Reading swaps in a minibinder for a Toprim domain-containing protein

The target is a Toprim domain-containing protein from a DPANN group archaeon.

Target sequence: MKTITNDHHHSEIRSLLDKLAQRERSVLIVEGKRDSFALKQLLPGAEIFSLSNQKRSLYESAEHIASNFNEAILMLDADQKGKELSKKMVTYLQSLGVKVSKDGEKLLKLANRRHIQDLRSVVI
Starting binder, the first running best: SMMEKYFKLVEKLLKELGMPEEMVKKFERIRKEYEEKGSLSKENLLELVSIASELFKVIEKLAKDDKEANELQDEIIEFAGMLAKLIMAQ

Computed backbone of the complex, before any changes:
């Protein structure tokens, strides 16, 4: 079994970022404005929805997303709060007919990182 | 232009938030280069990202949950996105 090398990590991360940048009618869901700041630098053309920027309940946020997008990419942190938000958001979005992608979760696992902010050091 | 809009915003914030004099001087040199050449080097674009990051952090600390602070942070985020597009185009 091959061990993942540093070149494989960077190449695969770049590939996932390119895939995310090419999607249409999709939104990247982040927890707060620090995440939005970091992600906007990685994917400057992306549509980003920050959960903490909203005066809406979590379900109302899912309704808003469903009205504007057909796919959501969860980019929440892997800590306890982010896992709880992810679980609820997946349930709500799927019930509203939105496709939910795990590519954000893959990206964080592949980079061996728990926070979106850390991805800047890999790309820039 | 959008760049001039953001330069005015950054200049206002650097003064109002009392940012370090070396940062203010650095920004003024970058602004002068842009005014003279109509473009910015990759090095100067990266420096502007650094300045935007520091302004974002200071606003975050000073005005948790403030409506005006939220709006300023949103403008800084858009500025950072524009800078990233310009850096990637190099």
């Amino acid at each position: 079994m091959k061990t993942i090398t540093n070149d494989h990590h960077h190449s695969e991360i770049r590939s996932l970022l390119d895939k995310l940048a090419q999607r249409e009618r999709s939104v990247l869901i982040v927890e707060g404005k620090r995440d939005s700041f970091a992600l906007k630098q990685l994917l400057p053309g992306a549509e980003i929805f920050s959960l903490s920027n909203q005066k809406r309940s979590l379900y109302e946020s899912a309704e808003h997303i469903a009205s504007n997008f057909n796919e959501a990419i969860l980019m929440l942190d892997a800590d306890q709060k982010g896992k709880e938000l992810s679980k609820k958001m997946v349930t709500y979005l799927q019930s509203l007919g939105v496709k939910v992608s795990k590519d954000g979760e893959k990206l964080l696992k592949l980079a061996n990182r728990r926070h979106i902010q850390d991805l800047r050091s890999v790309v820039i | 232009s959008m760049m001039e809009k953001y330069f005015k915003l950054v200049e206002k914030l650097l003064k109002e938030l009392g940012m370090p004099e070396e940062m203010v001087k650095k920004f003024e040199r970058i602004r002068k280069e842009y005014e003279e050449k109509g473009s910015l080097s990759k090095e100067n674009l990266l420096e502007l990202v650094s300045i935007a990051s520091e302004l974002f952090k200071v606003i975050e600390k000073l005005a948790k949950d403030d409506k005006e602070a939220n709006e300023l942070q949103d403008e800084i985020i858009e500025f950072a996105g524009m800078l990233a597009k310009l850096i990637m185009a190099q």

Structures and effects alike are computed, by comparing modelled interfaces before and after each swap; nothing here has been measured.

1. Q: On the binder's helix 3, glutamate 60 packs against the target's Arg34 and forms a salt bridge with it. What happens with glutamate 60 to alanine, which keeps the helix but removes the charge?
A: The swap is predicted to diminish binding greatly, so the running best stays as it is. The model no longer places the binder with confidence, so there are no new contacts to read. The likely reason is the lost negative charge, which leaves Arg34 without its partner.

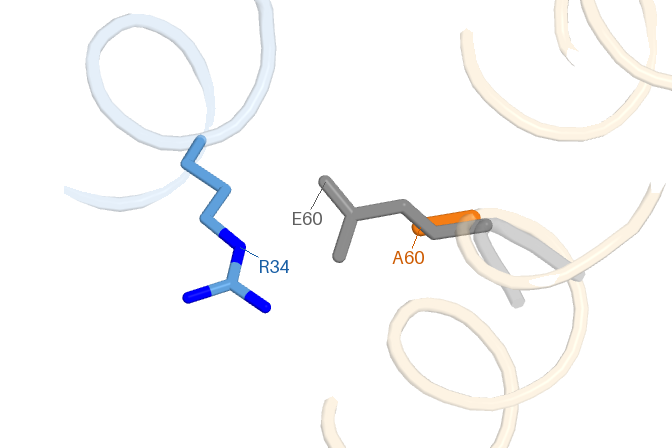
Binder glutamate 60 to alanine beside the target's Arg34, laid onto the earlier pose, with the old side chain gray, the new one orange and the target blue. Throughout, dashed lines are the polar contacts of just the one model drawn; the text counts only contacts that most of the models share.

2. Q: Three swaps arrive together. Alanine 52 to phenylalanine is on helix 3, where the old residue only grazes the target's Phe37. On helix 4, aspartate 74 to glutamine replaces a salt bridge with Lys33, and alanine 80 to methionine replaces a small residue packed on Phe37. How does the set fare?
A: Together they are predicted to diminish binding by a large margin, and none is kept. The variant's placement is too uncertain to compare contacts. Extra bulk near Phe37 and the charge lost opposite Lys33 could each contribute, but this round cannot separate them.

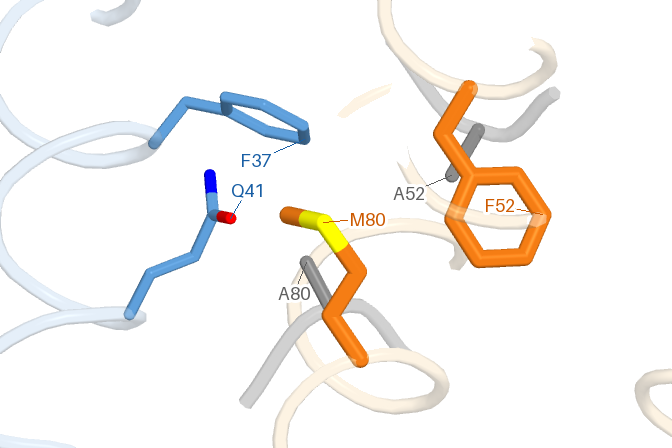
Binder alanine 80 to methionine and alanine 52 to phenylalanine, laid onto the earlier pose, with the target's Phe37 and Gln41.

3. Q: Near the end of helix 4, lysine 85 rests against the target's Pro44, which lies in a loop. What does lysine 85 to leucine do, trading a long charged side chain for a greasy one?
A: Binding is predicted to diminish greatly, and lysine 85 stays. The model offers no trustworthy position for the new leucine. Packing on a proline would not obviously demand a charge, so the known contact does not explain the size of this loss.

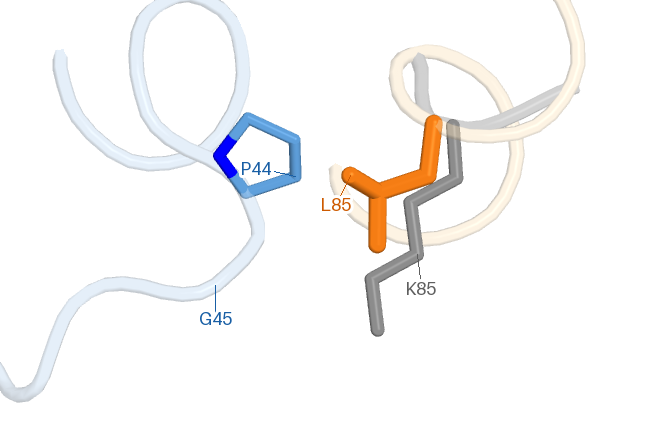
Binder lysine 85 to leucine, laid onto the earlier pose, with the target's Pro44 and Gly45.

4. Q: Next come alanine 52 to methionine, glutamate 60 to aspartate and alanine 84 to histidine. Alanine 52 grazes the target's Phe37, glutamate 60 pairs with Arg34, and alanine 84, on helix 4, packs on Gln41. Does the set help?
A: No: the trio is predicted to diminish binding severely, and the running best is unchanged. Its pose is not reliable enough to show new contacts. Aspartate keeps the negative charge at 60, so added size at 52 or 84 is a reasonable suspect, though not an isolated one.

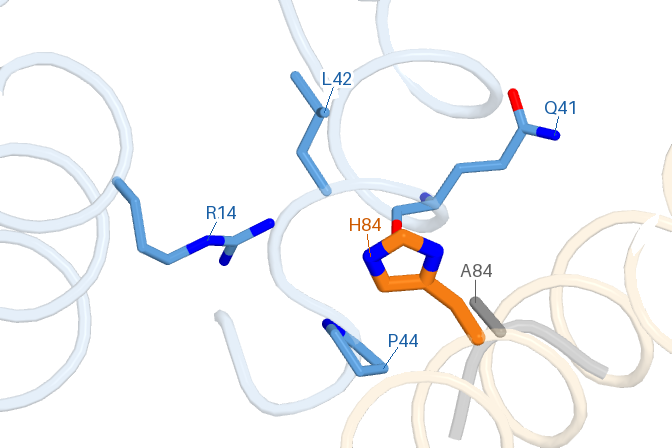
Binder alanine 84 to histidine, with the target's Arg14, Gln41, Leu42 and Pro44.

5. Q: Methionine 88, close to the binder's end on helix 4, packs on the target's Pro44. What follows from methionine 88 to arginine, which puts a positive charge there?
A: This single swap is predicted to boost binding by a large margin, and arginine 88 joins the running best. Yet the one contact noted for it is an awkward one, a like charge close to the target's Arg14. The contacts at this stage therefore do not explain the gain.

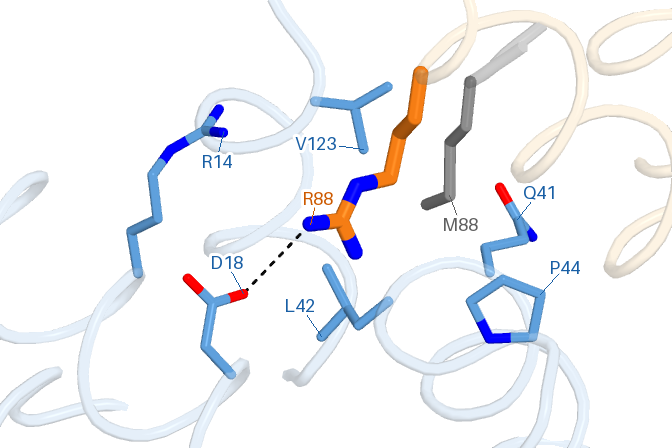
Binder methionine 88 to arginine, with the target's Arg14, Asp18, Gln41, Leu42, Pro44 and Val123.

6. Q: Three helix 3 swaps come as a group: asparagine 44 to aspartate, valine 49 to isoleucine and glutamate 60 to aspartate. Asparagine 44 has no steady contact, valine 49 only skims the target's Gln41, and glutamate 60 holds Arg34. What is the result?
A: The group is predicted to boost binding, and all three swaps are carried forward. Aspartate 60 keeps the salt bridge with Arg34, while isoleucine 49 lightly touches Phe37, Gln41 and Arg120. Elsewhere, the binder's isoleucine 77 now packs on Lys33, its alanine 84 and isoleucine 87 pack on Ile124, and arginine 88 is no longer crowded by Arg14. Isoleucine's larger side chain may help it reach further, but the gain belongs to the group.

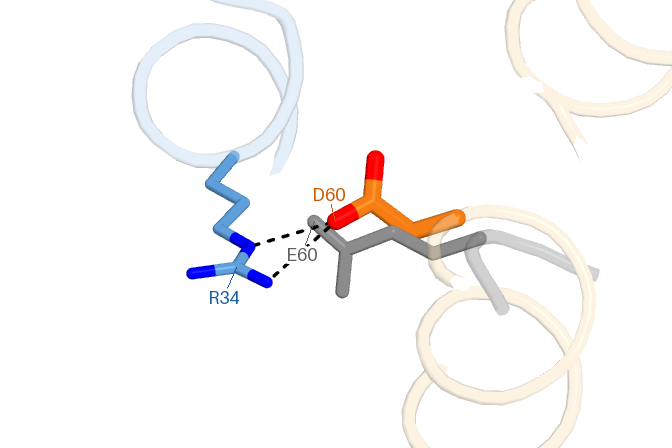
Binder glutamate 60 to aspartate, with the target's Arg34.

7. Q: Glutamine 73 on helix 4 makes only slight contact with the target's Lys33. Would glutamine 73 to tyrosine, a large aromatic, use that spot better?
A: Tyrosine 73 does pack on Lys33, but the swap is predicted to diminish binding greatly and is dropped. Contacts disappear near the helix end, where alanine 84 and isoleucine 87 leave the target's Ile124 and arginine 88 leaves Val123. A likely reading is that the bulky ring shifts the fit, costing more than it gains.

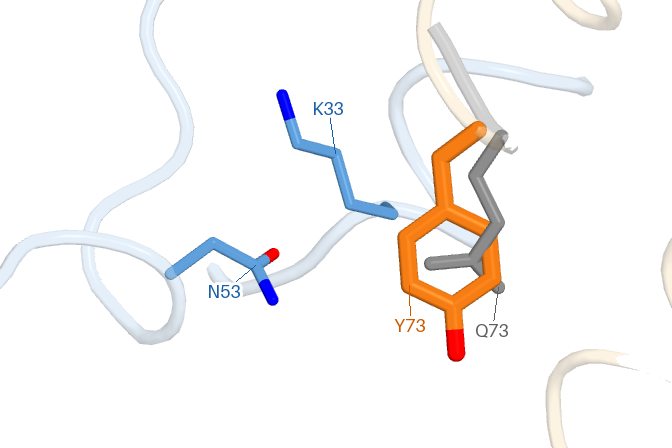
Binder glutamine 73 to tyrosine, with the target's Lys33 and Asn53.

8. Q: Helix 4 takes three swaps: glutamine 73 to methionine, alanine 80 to serine and arginine 88 to histidine. Glutamine 73 brushes the target's Lys33, and alanine 80 packs on Phe37 and Gln41. Arginine 88 now packs on Pro44 and Val123, and its side chain hydrogen-bonds to the backbone of Gln41, Leu42 and Val123. What changes?
A: The set is predicted to diminish binding, less drastically than the previous round's swap, and arginine 88 remains. Methionine 73 packs on Lys33 and serine 80 keeps its contacts, but histidine 88 merely skims Arg14 and Gln41. Isoleucine 77 also loses Lys33, and alanine 84 and isoleucine 87 lose Ile124. Histidine's shorter reach may matter most, though the three were not tested apart.

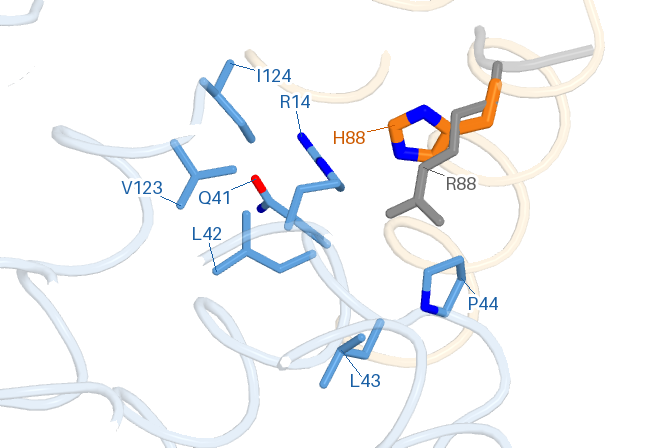
Binder arginine 88 to histidine, with the target's Arg14, Gln41, Leu42, Leu43, Pro44, Val123 and Ile124.

9. Q: The loop between helices 3 and 4 has no steady contact at three neighboring positions. What do alanine 63 to glycine, lysine 64 to proline and aspartate 65 to glutamine do there?
A: Binding is predicted to improve, and all three join the running best. Proline 64 packs on the target's Asn53 and hydrogen-bonds to it through its own backbone. Glutamine 65 packs on Lys55, and its side chain hydrogen-bonds to the backbone of Gln54. Glycine 63 still touches nothing steadily. The new loop contacts probably account for the boost, but their shares are unknown.

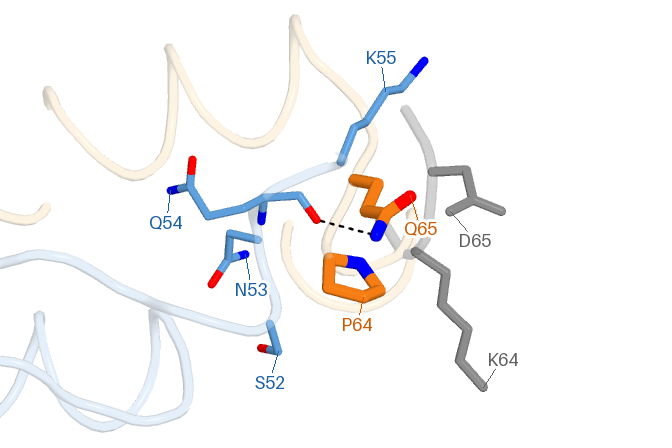
Binder aspartate 65 to glutamine and lysine 64 to proline, with the target's Ser52, Asn53, Gln54 and Lys55.

10. Q: Now alanine 52 to glycine, aspartate 60 to alanine and proline 64 to tyrosine are tried together. In the running best, alanine 52 packs on the target's Phe37, aspartate 60 pairs with Arg34, and proline 64 holds Asn53. What is the outcome?
A: A large drop in binding is predicted, so none of them stays. The modelled pose is too doubtful to yield contacts. Losing the charge opposite Arg34 is a plausible cause, in line with the first round, but the other two swaps may share the blame.

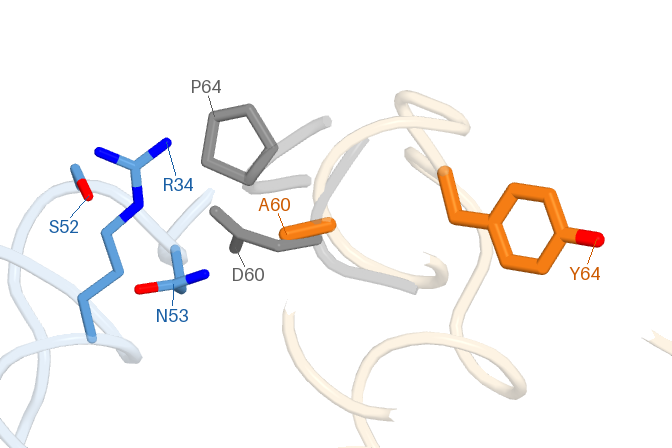
Binder proline 64 to tyrosine and aspartate 60 to alanine, laid onto the earlier pose, with the target's Arg34, Ser52 and Asn53.

11. Q: What of serine 53 to threonine, aspartate 60 to glutamine and glutamine 65 to glutamate? Serine 53 packs on the target's Phe37, aspartate 60 bridges to Arg34, and glutamine 65 reaches the Gln54 backbone and Lys55.
A: The trio is predicted to diminish binding greatly, and the running best holds. Threonine 53 still packs on Phe37, but glutamine 60 scarcely meets Arg34 and glutamate 65 scarcely meets Lys55. Proline 64 and asparagine 70 also lose their contacts with Asn53. Glutamine is polar but uncharged, which may be why it cannot replace aspartate at 60.

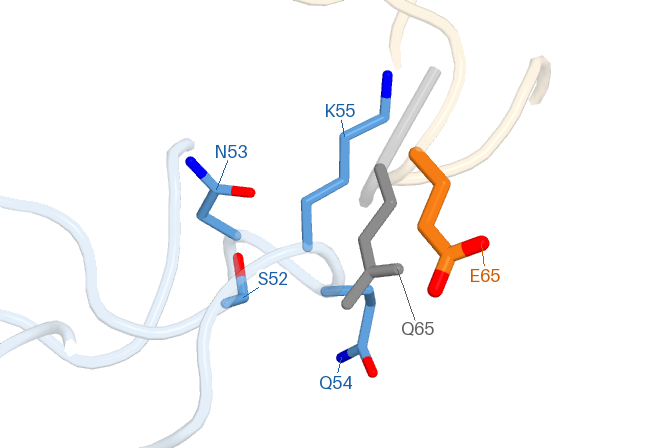
Binder glutamine 65 to glutamate, with the target's Ser52, Asn53, Gln54 and Lys55.

12. Q: Consider lysine 42 to leucine, asparagine 70 to methionine and glutamate 78 to arginine. Lysine 42 has no steady contact, asparagine 70 packs on the target's Lys33 and hydrogen-bonds to Asn53, and glutamate 78 forms a salt bridge with Lys40. How do they do?
A: As a set they are predicted to diminish binding greatly, and all are discarded. No dependable interface remains to inspect. Arginine 78 would face Lys40 with a matching positive charge, a likely problem, though the loss cannot be assigned to it alone.

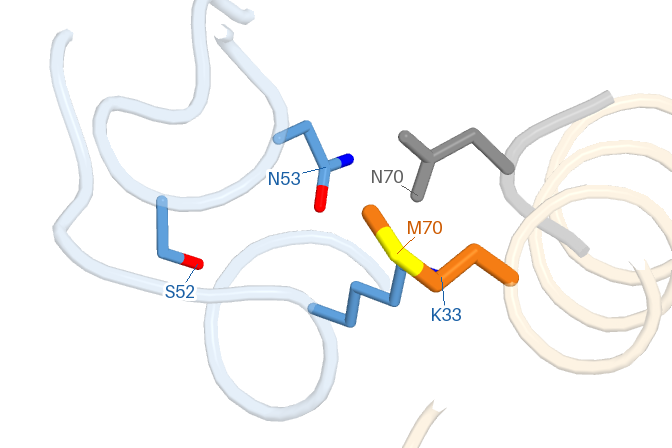
Binder asparagine 70 to methionine, with the target's Lys33, Ser52 and Asn53.

13. Q: Three scattered swaps follow: glutamate 16 to methionine on helix 1, glutamine 65 to aspartate in the loop, and glycine 81 to valine on helix 4. Glutamate 16 has no steady contact, glutamine 65 holds Gln54 and Lys55 of the target, and glycine 81 lies lightly against Lys40, Gln41 and Pro44. What results?
A: Binding is predicted to fall sharply, and the running best is kept. The model is unsure where this variant sits. Valine's added bulk at a close-lying glycine is one possible cause, and the shorter side chain at 65 is another.

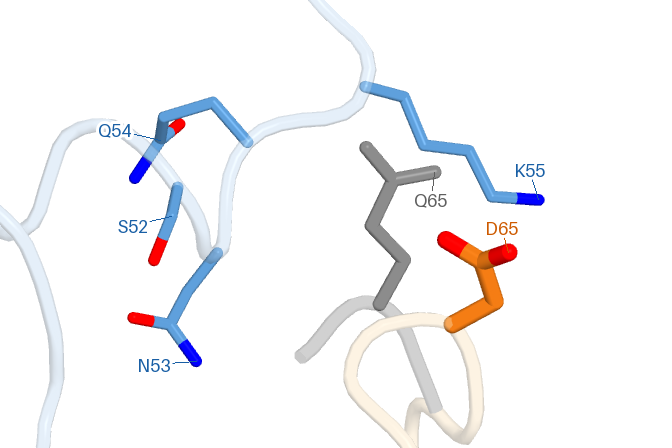
Binder glutamine 65 to aspartate, laid onto the earlier pose, with the target's Ser52, Asn53, Gln54 and Lys55.

14. Q: Lysine 42 to leucine returns, now with isoleucine 77 to lysine and alanine 80 to proline. Lysine 42 still touches nothing steadily, isoleucine 77 packs on the target's Lys33, Ser36, Phe37 and Lys40, and alanine 80 packs on Phe37 and Gln41. What happens?
A: The combination is predicted to diminish binding greatly and is rejected. Its contacts cannot be read with any confidence. A positive lysine 77 near Lys33 and Lys40 looks unfavorable, and proline tends to disrupt helices, so either could be responsible.

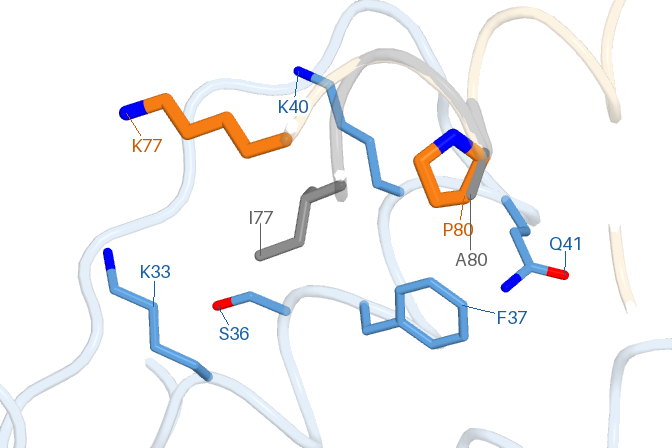
Binder isoleucine 77 to lysine and alanine 80 to proline, laid onto the earlier pose, with the target's Lys33, Ser36, Phe37, Lys40 and Gln41.

15. Q: Glutamine 73 to tyrosine is tried again, alone, now that the loop has changed. The old glutamine lightly touches the target's Lys33 and Asn53. Does the new setting alter the answer?
A: It does not: the swap is again predicted to diminish binding greatly, and glutamine 73 stays. Tyrosine 73 packs on Lys33, but asparagine 70 stops doing so, and the loop loses the hydrogen bonds from proline 64 to Asn53 and from glutamine 65 to Gln54. The ring's size probably disturbs its neighbors.

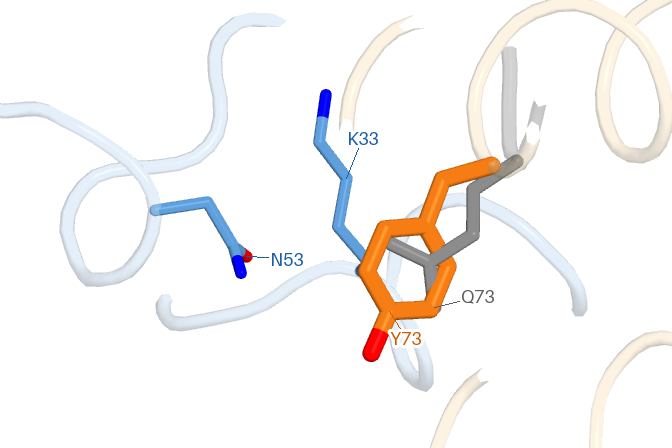
Binder glutamine 73 to tyrosine, with the target's Lys33 and Asn53.

16. Q: Glutamate 78, on helix 4, forms a salt bridge with the target's Lys40. What does glutamate 78 to proline do?
A: The swap is predicted to diminish binding by a large margin, so glutamate 78 remains. The resulting pose is too uncertain to interpret. Proline removes the charge and also suits a helix poorly, and this round cannot tell the two effects apart.

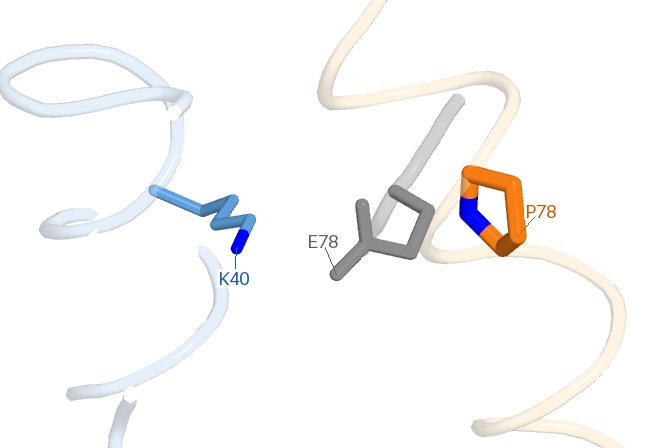
Binder glutamate 78 to proline, laid onto the earlier pose, with the target's Lys40.

The overall best is the design completed in round 9, predicted to bind far better than the start. It carries aspartate 44, isoleucine 49, aspartate 60, glycine 63, proline 64, glutamine 65 and arginine 88.

Final binder: SMMEKYFKLVEKLLKELGMPEEMVKKFERIRKEYEEKGSLSKEDLLELISIASELFKVIDKLGPQDKEANELQDEIIEFAGMLAKLIRAQ

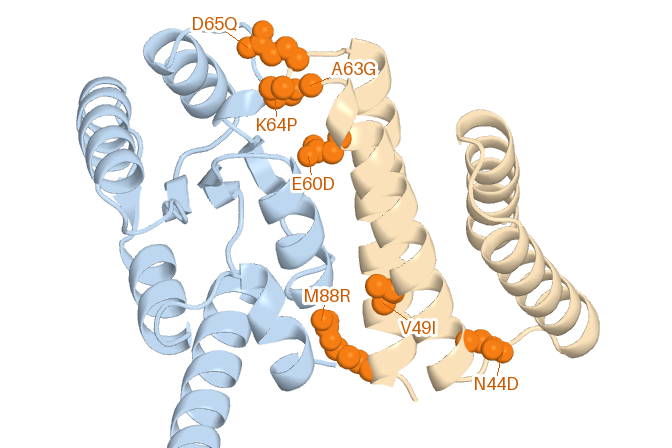
The whole final complex, with the target pale blue, the binder pale orange and the side chains that differ from the start as orange spheres.

What this target wants from a binder, as far as the predictions go, is negative charge facing its basic helix. Position 60 favors an acid opposite Arg34: alanine alone fails there, and aspartate serves in the best design. Acids at 74 and 78 face Lys33 and Lys40 and look worth keeping, though the evidence at 74 comes only from a mixed set, and proline at 78 also threatens the helix.

Around Phe37, the best design uses phenylalanine 56, isoleucine 76 and isoleucine 77, with small residues at 52, 53 and 80. Larger side chains at 52 and 80 appear only in losing groups, so avoiding them is a cautious lesson. Position 73 is clearer: keep glutamine, since tyrosine fails alone twice.

At the far end of helix 4, the predictions favor arginine at 88, whose side chain reaches the backbone of Gln41 and Leu42, and lysine at 85 beside Pro44. In the loop, proline 64 and glutamine 65 engage Asn53, Gln54 and Lys55, with polar asparagine 70 nearby; replacements there lost only in mixed company. Above all, avoid placing positive charge near Lys33 and Lys40, bulk where the fit is close, or proline within helix 4.